# Nanobody substitutions against N-acetylglucosaminylphosphatidylinositol deacetylase

The target is a eukaryotic N-acetylglucosaminylphosphatidylinositol deacetylase: MNNFMVESIALLVVGVGYGVIHYYLNAKKNNVTNLFKEENICIVVAHPDDEVMFFLPTLKLLFNNKDKTEIFILSLSNGNYYGIGKIREKEFIKVWSYLGGHPDNYKIMDDPNLQDGWDSWNEQYISKVISKFCSKRNIKKVLTFDDYGVSGHPNHISVYKGAQILAKSKTIQLFSLCSTNLIQKYLGILSLPFIFHKRYHHIYVKTVCVCVCTCLSLYVP

The starting nanobody, numbered sequentially along its chain, is: QVQLVESGGGLVQPGGSLRLSCAASGFSVSIYPMGWFRQDPGKEREFVAALNGVVDIIAYADSVKGRFTISRDNAKNTLYLQMNNPKPEDTAVYYCARLRQFNYDPTENQVDYWGQGTQVTVSS

The two are predicted to dock like this:
């Protein structure tokens, strides 16, 4: 097999792989607009600035929705680990307003049971906090971190586990960010169809400033 | 109780100017996103201009950009629309609105509260 034939086959494989990914991402992008259309959603985060660090592409997509959907955000702490919780609250309010968030639709907690740090939070307590916030506002869809907490942070993982309790009881429909698992790392591009056939629904969102895709998973009990 | 009361409408000649006012009560204009919409008879209300509450971000419809200016006076709790160089096409009922969420191109579905409206007529 000559060098031109090997190179041509390699280019074809790369081209097909790129086409499959592009088609798959476009199909999933369209599903995001339908999933949250006409329904309220709450993003649950652990600390101020989590919304920018992890959820910005998703938030921009949600805020471009021109129907009666309302977007809520609940920060379970004010991020006071270094004693600057009040400063982080003010910055959060500015970011929320910049994104187009309504002044009545955010809450930043300062709860002794949910203090910013490296300890896990009580999952049952988080479940009650989220349930109370959502029931008062007729919210049935919740978006938060994945089971790894995206970054592995114990507070993030605790938020996911607390939300999972509500999803298991069918009180809410839980959506989570996706992180790469071991199979995705070893299979690369080819793993996308396989991930799609699992019990998760992956939603990929492209950022305006960086061509980085994130995905959302629907938790299936 | 949220109330929005428009004033300052009337007859204006092309190339002139007119300033609409919207006195707000029951909330602070420095916090809540607000805007102006307008309506021709038999048509849906269309976006004119919007102002974010906490952050000073402003959006204009393309048809009025460069001619109209949205502003507010936090001390008077009042929203304004300065209409410079109006055209006959700008003839409409103008509504003050409080928005659920700030958007660069909001629709009437994103409005919490409407004012009563004020007629602006641009003579030809």
């Amino acid at each position: 097999m000559n060098n031109f034939m090997v190179e041509s086959i390699a280019l074809l494989v790369v081209g097909v792989g790129y086409g499959v990914i592009h088609y798959y991402l476009n199909a999933k992008k369209n599903n995001v607009t339908n999933l949250f259309k006409e329904e309220n959603i709450c993003i649950v985060v652990a600390h101020p600035d989590d919304e920018v660090m992890f959820f910005l592409p998703t938030l921009k997509l949600l805020f471009n929705n021109k129907d009666k959907t309302e977007i809520f955000i609940l920060s379970l702490s004010n991020g006071n680990y270094y004693g600057i919780g009040k400063i982080r609250e003010k910055e959060f309010i500015k970011v929320w307003s910049y994104l187009g968030g309504h002044p009545d639709n955010y809450k930043i907690m300062d709860d002794p049971n949910l203090q910013d740090g490296w300890d896990s939070w009580n999952e049952q307590y988080i479940s009650k906090v989220i349930s109370k916030f959502c029931s008062k506002r007729n919210i049935k869809k919740v978006l938060t971190f994945d089971d790894y907490g995206v970054s592995g942070h114990p507070n993030h993982i605790s938020v996911y586990k607390g939300a999972q309790i509500l999803a298991k009881s069918k009180t809410i429909q839980l959506f989570s960010l996706c992180s790469t698992n071991l199979i995705q790392k070893y299979l690369g591009i080819l793993s996308l169809p396989f991930i799609f056939h699992k019990r998760y629904h992956h939603i990929y969102v492209k950022t305006v400033c960086v061509c980085v895709c994130t995905c959302l998973s629907l938790y299936v009990p | 109780q949220v109330q929005l009361v428009e004033s300052g409408g009337g007859l204006v000649q092309p190339g002139g100017s007119l300033r609409l006012s919207c006195a707000a009560s029951g909330f602070s204009v420095s916090i809540y996103p607000m805007g102006w919409f307008r309506q021709d008879p038999g048509k849906e209300r269309e976006f004119v201009a919007a102002l974010n509450g906490v952050v000073d971000i402003i959006a204009y419809a393309d048809s009025v950009k460069g001619r109209f200016t949205i502003s507010r006076d936090n001390a008077k709790n009042t929203l304004y629309l300065q209409m410079n160089n109006p055209k006959p096409e700008d003839t409409a009922v103008y509504y003050c609105a409080r928005l659920r969420q700030f958007n660069y191109d909001p629709t009437e579905n994103q409005v919490d509260y409407w004012g009563q409206g004020t007629q602006v007529t641009v003579s030809s």

Every structure and binding call here comes from prediction, not measurement.

## F102H

What happens when histidine replaces phenylalanine in CDR3?

Prediction: binding is much weaker, and the starting design remains the baseline. Binder F102 makes a backbone-to-backbone hydrogen bond with target G100, but the variant has no reliable pose. Histidine could make the same bond, so its more polar ring may be the problem.

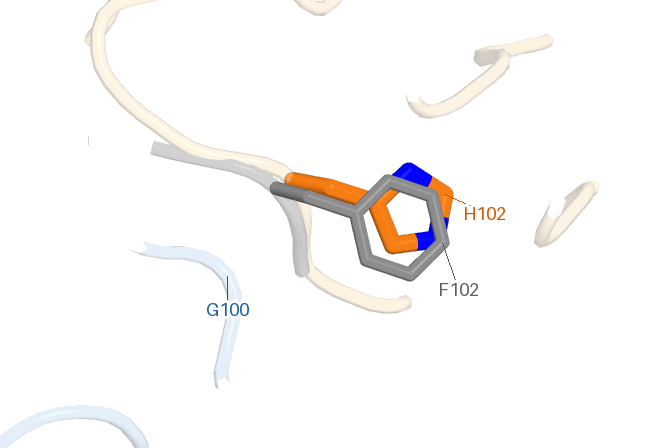
F102H near target G100, with the old side chain gray, the new one orange and the target blue. Here and below, any dashes link polar atoms that lie close in one sampled model; some don't hold up in repeat predictions, and the text doesn't count them.

## N52S

How does serine fare in CDR2?

Prediction: it underperforms badly in silico and is dropped. Binder N52 hydrogen-bonds to both the side chain and backbone of target S97, on a helix. Serine may be too small to hold this spot, though the model cannot place the variant with confidence.

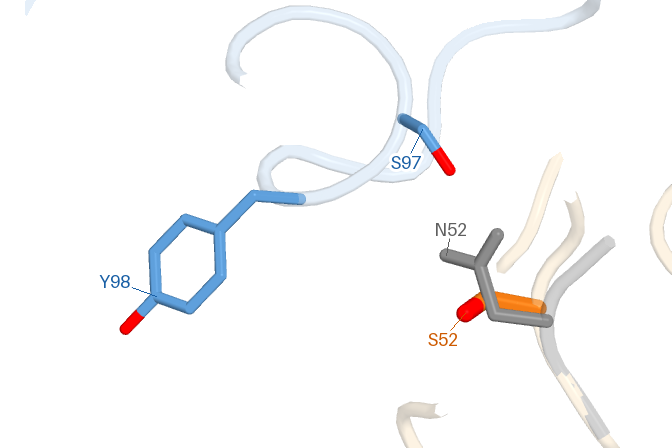
N52S beside target S97 and Y98.

## R100Y

What does tyrosine do in place of this CDR3 arginine?

Prediction: binding is sharply reduced, so arginine stays. Binder R100 lies against target E70, a strand residue, and forms a salt bridge with it. No dependable pose emerges with tyrosine, plausibly because a neutral ring is a poor partner for the carboxylate.

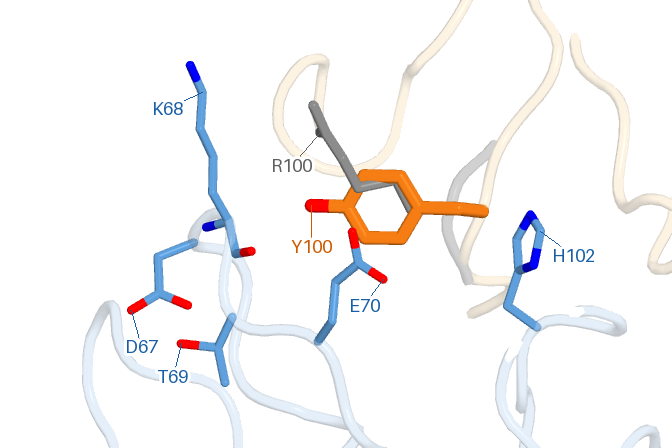
R100Y overlaid on the earlier pose, near target K68, T69, E70 and H102.

## I57G+N103K+T107N

How does one CDR2 substitution combine with two in CDR3?

Prediction: the trio is far inferior by the score and is discarded. In the baseline, binder I57 rests on target Y98, N103 only grazes the target, and T107 hydrogen-bonds to the backbone of target K66. Glycine removes a packing side chain and lysine adds charge near K66, but without a credible pose neither can be singled out.

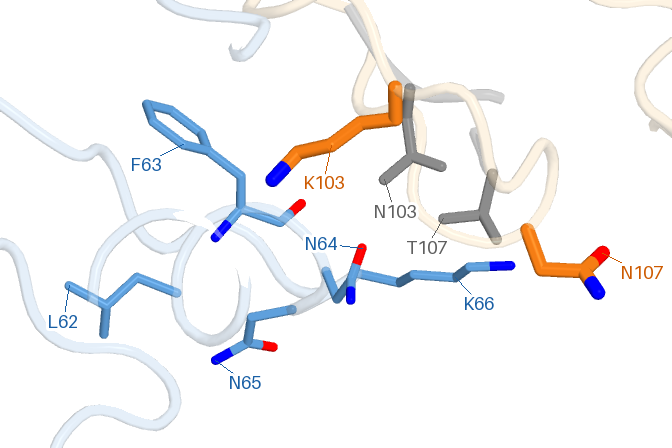
N103K and T107N overlaid on the earlier pose, along target L62 to K66.

## L99Y+D105E

What comes of enlarging two CDR3 side chains?

Prediction: binding is much weaker, and neither substitution is kept. Binder L99 hardly reaches target H102, while D105 forms a salt bridge with target K66. Glutamate retains the charge and tyrosine adds bulk, but the uncertain pose leaves the cause open.

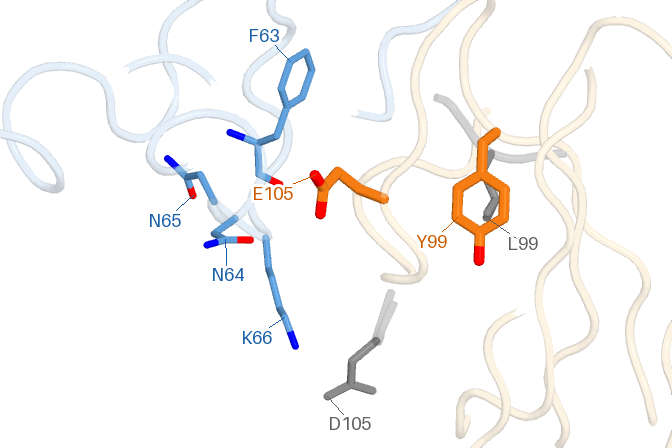
L99Y and D105E overlaid on the earlier pose, with target F63 to K66.

## I57R+Q101R+D105E

What if D105E comes with new arginines in CDR2 and CDR3?

Prediction: binding is improved, and this becomes the baseline. Binder R57 keeps isoleucine's packing on target Y98 and adds a hydrogen bond to its backbone. Where Q101 simply leans on target F63, R101 also reaches I71 and bonds to the backbones of F63, N65, D67 and T69.

Arginine's long arm and hydrogen-bond donors seem suited to these backbone carbonyls, although this step cannot divide the credit. Binder E105 keeps a backbone hydrogen bond to target K66 but lacks the salt bridge, and binder N109 gains contacts along target K66 to K68.

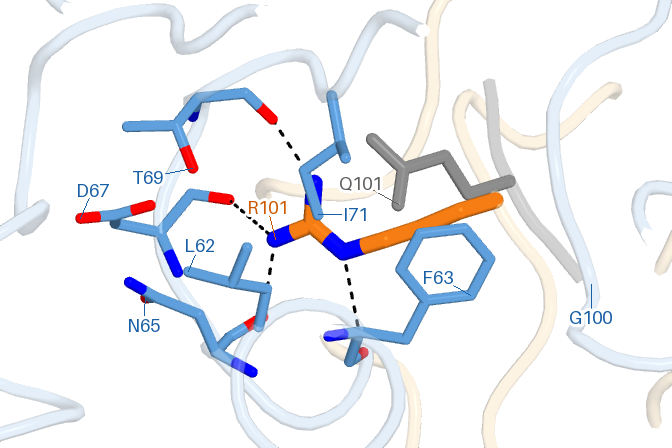
Q101R among target F63, N65, D67, T69 and I71.

## P33D+R100K+F102Y

How do a CDR1 aspartate and two conservative CDR3 substitutions fare?

Prediction: they underperform by a wide margin, leaving the baseline in place. Binder P33 sits against target P103, R100 pairs with target E70, and F102 contacts target G100. The added charge, shorter cation or extra hydroxyl could each interfere, and there is no trustworthy pose to distinguish them.

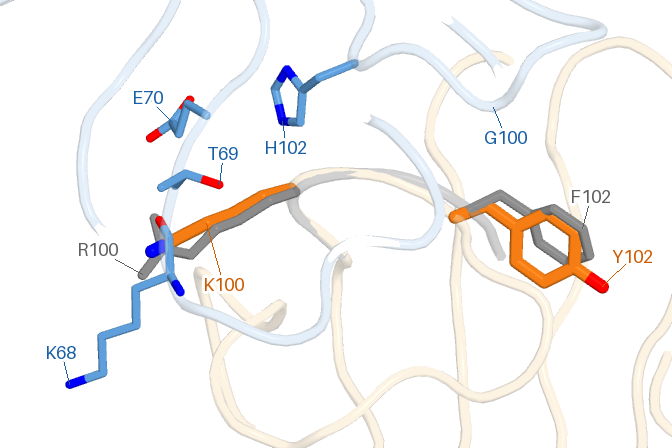
R100K and F102Y overlaid on the earlier pose, near target E70, G100 and H102.

## I31P+N52T

What follows from proline in CDR1 and threonine in CDR2?

Prediction: binding is much stronger, and both join the baseline. Binder P31 packs on target P103, as isoleucine does. T52 gives up asparagine's hydrogen bonding and only brushes target S97, while binder R57 gains a bond to the backbone of target L99.

These contacts hardly explain so large a gain. Proline may stiffen CDR1, or threonine's methyl may supply bulk that serine lacks, but neither substitution is tested alone.

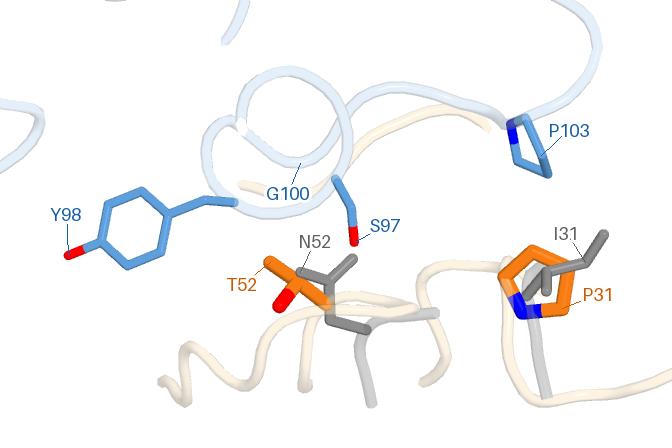
I31P and N52T with target S97, Y98, G100 and P103.

## F102L

How does leucine compare with the aromatic ring in CDR3?

Prediction: it outperforms phenylalanine in silico and is carried forward. Binder L102 loses the packing on target G100 but keeps the backbone bond. Binder N103 now bonds to the backbone of target N65, and binder Y104 gains packing on target K60 and a backbone bond with F63. Binder R101 and E105 give up some contacts.

A smaller, still hydrophobic side chain may let the loop settle differently, an interpretation that also fits histidine's poor showing.

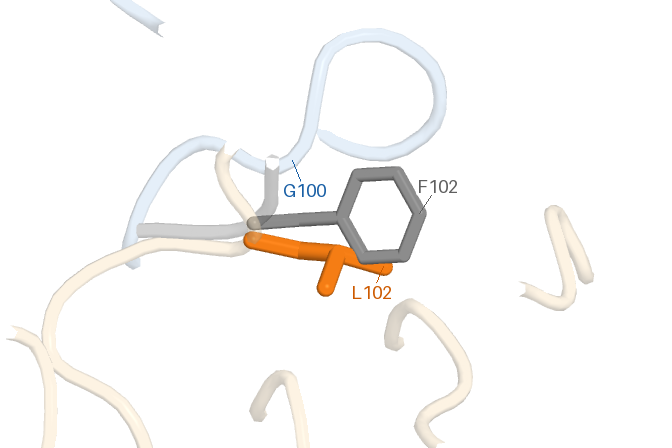
F102L next to target G100.

## R101G

What is the effect of removing this CDR3 side chain?

Prediction: binding is greatly reduced, so R101 stays. Binder R101 packs against target F63 and I71 and bonds to the backbones of N65 and T69. Glycine has no side chain for either job and may loosen the loop. The variant's pose is unresolved.

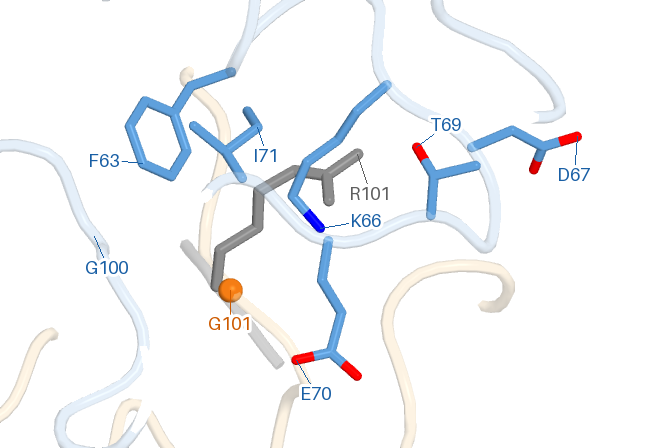
R101G with target F63, D67, T69 and I71.

## E105D

What happens when this CDR3 acid returns to aspartate?

Prediction: binding is essentially unchanged, and the baseline keeps glutamate. Binder E105 now has a salt bridge to target K66 and a backbone hydrogen bond to N64. Aspartate loses the latter but keeps the bridge and packs on K66, suggesting that either length serves.

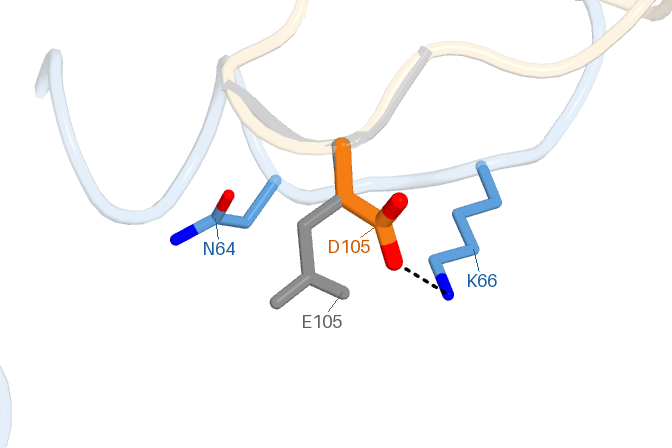
E105D beside target N64 and K66.

## R101Y

How does an aromatic side chain do at this CDR3 position?

Prediction: it is far inferior by the score and is set aside. Binder Y101 still touches target F63, but trades arginine's contacts with I71, N65 and T69 for contacts with K66 and D67. Despite gains elsewhere, binder N103 loses target F63 and N65, and Y104 loses target K60. The rigid ring apparently cannot reproduce arginine's reach.

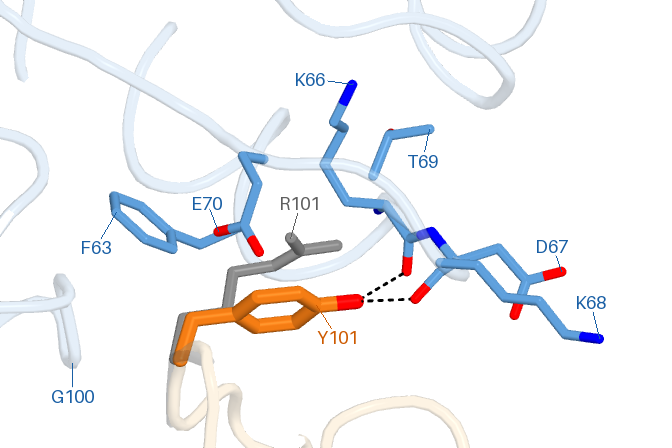
R101Y among target F63, K66, D67 and T69.

## R57I

What does restoring the original CDR2 isoleucine do?

Prediction: binding is much weaker, and arginine is retained. Binder I57 still packs on target Y98 but cannot hydrogen-bond to the backbones of Y98 and L99. CDR3 changes too, gaining salt bridges while binder N103 and Y104 lose contacts. This single reversal shows that R57 matters in this baseline, probably by gripping carbonyls at the helix end.

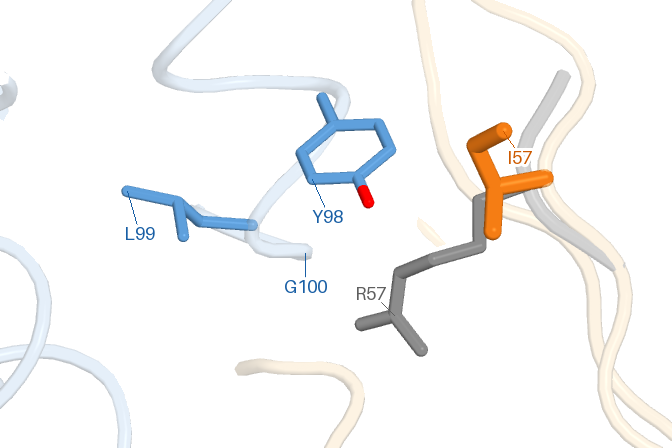
R57I near target Y98, L99 and G100.

## E105G

How does glycine compare with the CDR3 glutamate?

Prediction: the substitution is expected to impair binding, so E105 remains. Binder G105 makes a backbone hydrogen bond to target K66 but has no salt bridge, and binder Y104 loses its hold on target F63. Since aspartate is tolerated, the likely cost is lost charge, added flexibility or both.

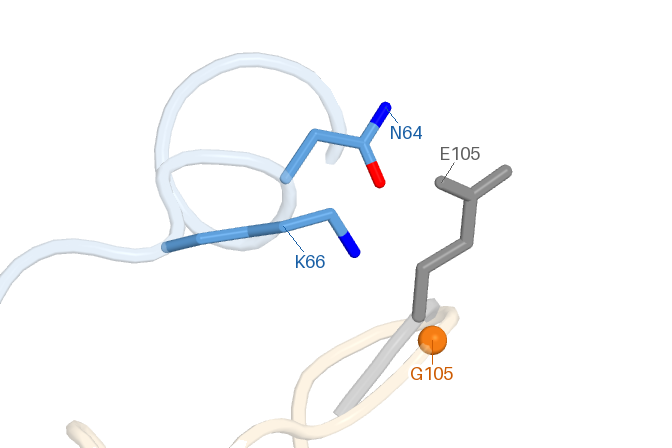
E105G beside target N64 and K66.

## R57K+R101Y+N103S

What results from lysine in CDR2 with tyrosine and serine in CDR3?

Prediction: the combination underperforms heavily in silico, and the baseline stands. It alters binder R57, which holds target Y98 and L99, along with R101 and N103, which both contact target F63 and N65. No convincing pose forms. R101Y is costly by itself, so this says little about the other two.

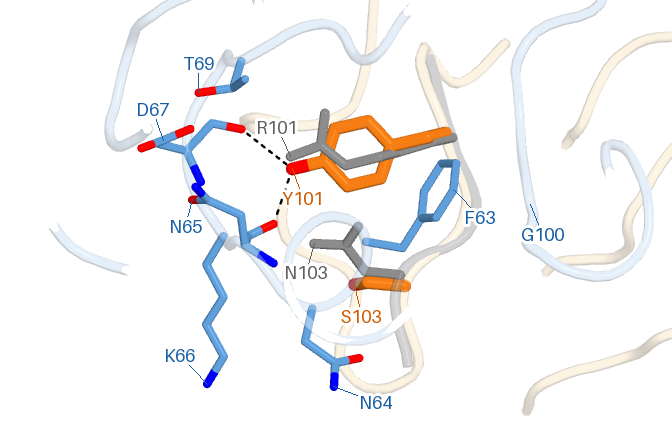
R101Y and N103S along target F63 to D67 and T69.

## R101T

What does a short, polar side chain do at this CDR3 site?

Prediction: binding is sharply reduced, and arginine stays. Binder T101 bonds to the backbone of target G100 in place of arginine's contacts with F63, I71, N65 and T69. The pose shifts, and binder N103 and Y104 lose contacts. Threonine seems too short to anchor the loop.

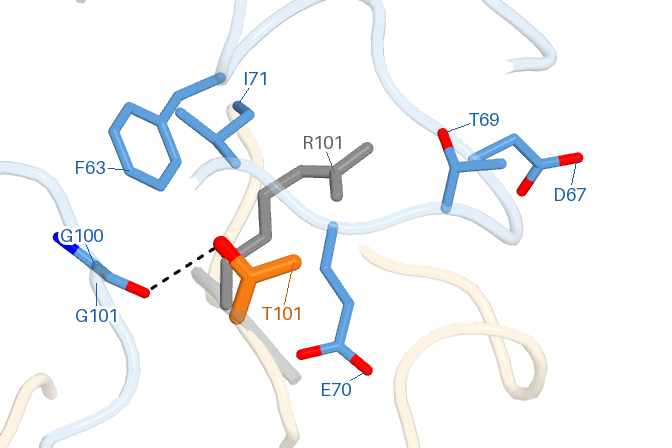
R101T with target F63, T69, I71 and G100.

## What this target wants

The best design carries I31P+N52T+I57R+Q101R+F102L+D105E. It is far superior to the start by the score, and its interface is modelled with confidence.

Its sequence is: QVQLVESGGGLVQPGGSLRLSCAASGFSVSPYPMGWFRQDPGKEREFVAALTGVVDRIAYADSVKGRFTISRDNAKNTLYLQMNNPKPEDTAVYYCARLRRLNYEPTENQVDYWGQGTQVTVSS

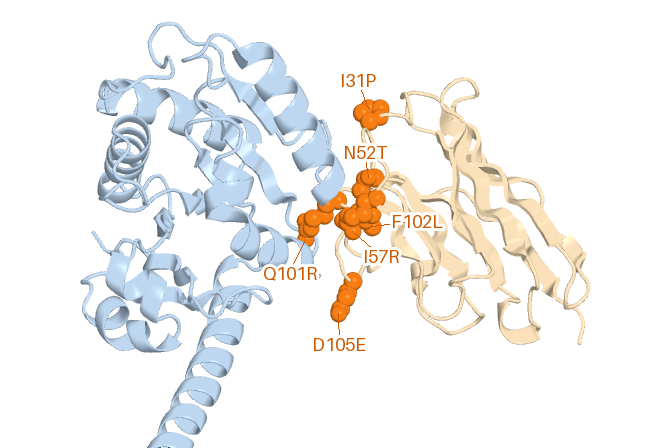
The final complex, with the target pale blue, the binder pale orange and side chains that differ from the start as orange spheres.

The predictions favor arginine at binder positions 57 and 101, where it both packs and bonds to the target's backbone: at Y98 and L99 for R57, and around F63, N65, T69 and I71 for R101. They also favor keeping binder R100 against target E70, hydrophobic leucine at 102, and either acid at 105 facing target K66.

Binder N103 and Y104 extend the modelled interface across target K60, F63 and N65, while T107, N109 and Q110 gather around target K66. Binder P31 and T52, favored as a pair, meet target P103 and S97.

The substitutions to avoid, by these predictions, are glycine, threonine or tyrosine at binder 101, isoleucine at 57, tyrosine at 100, histidine at 102, serine at 52 and glycine at 105.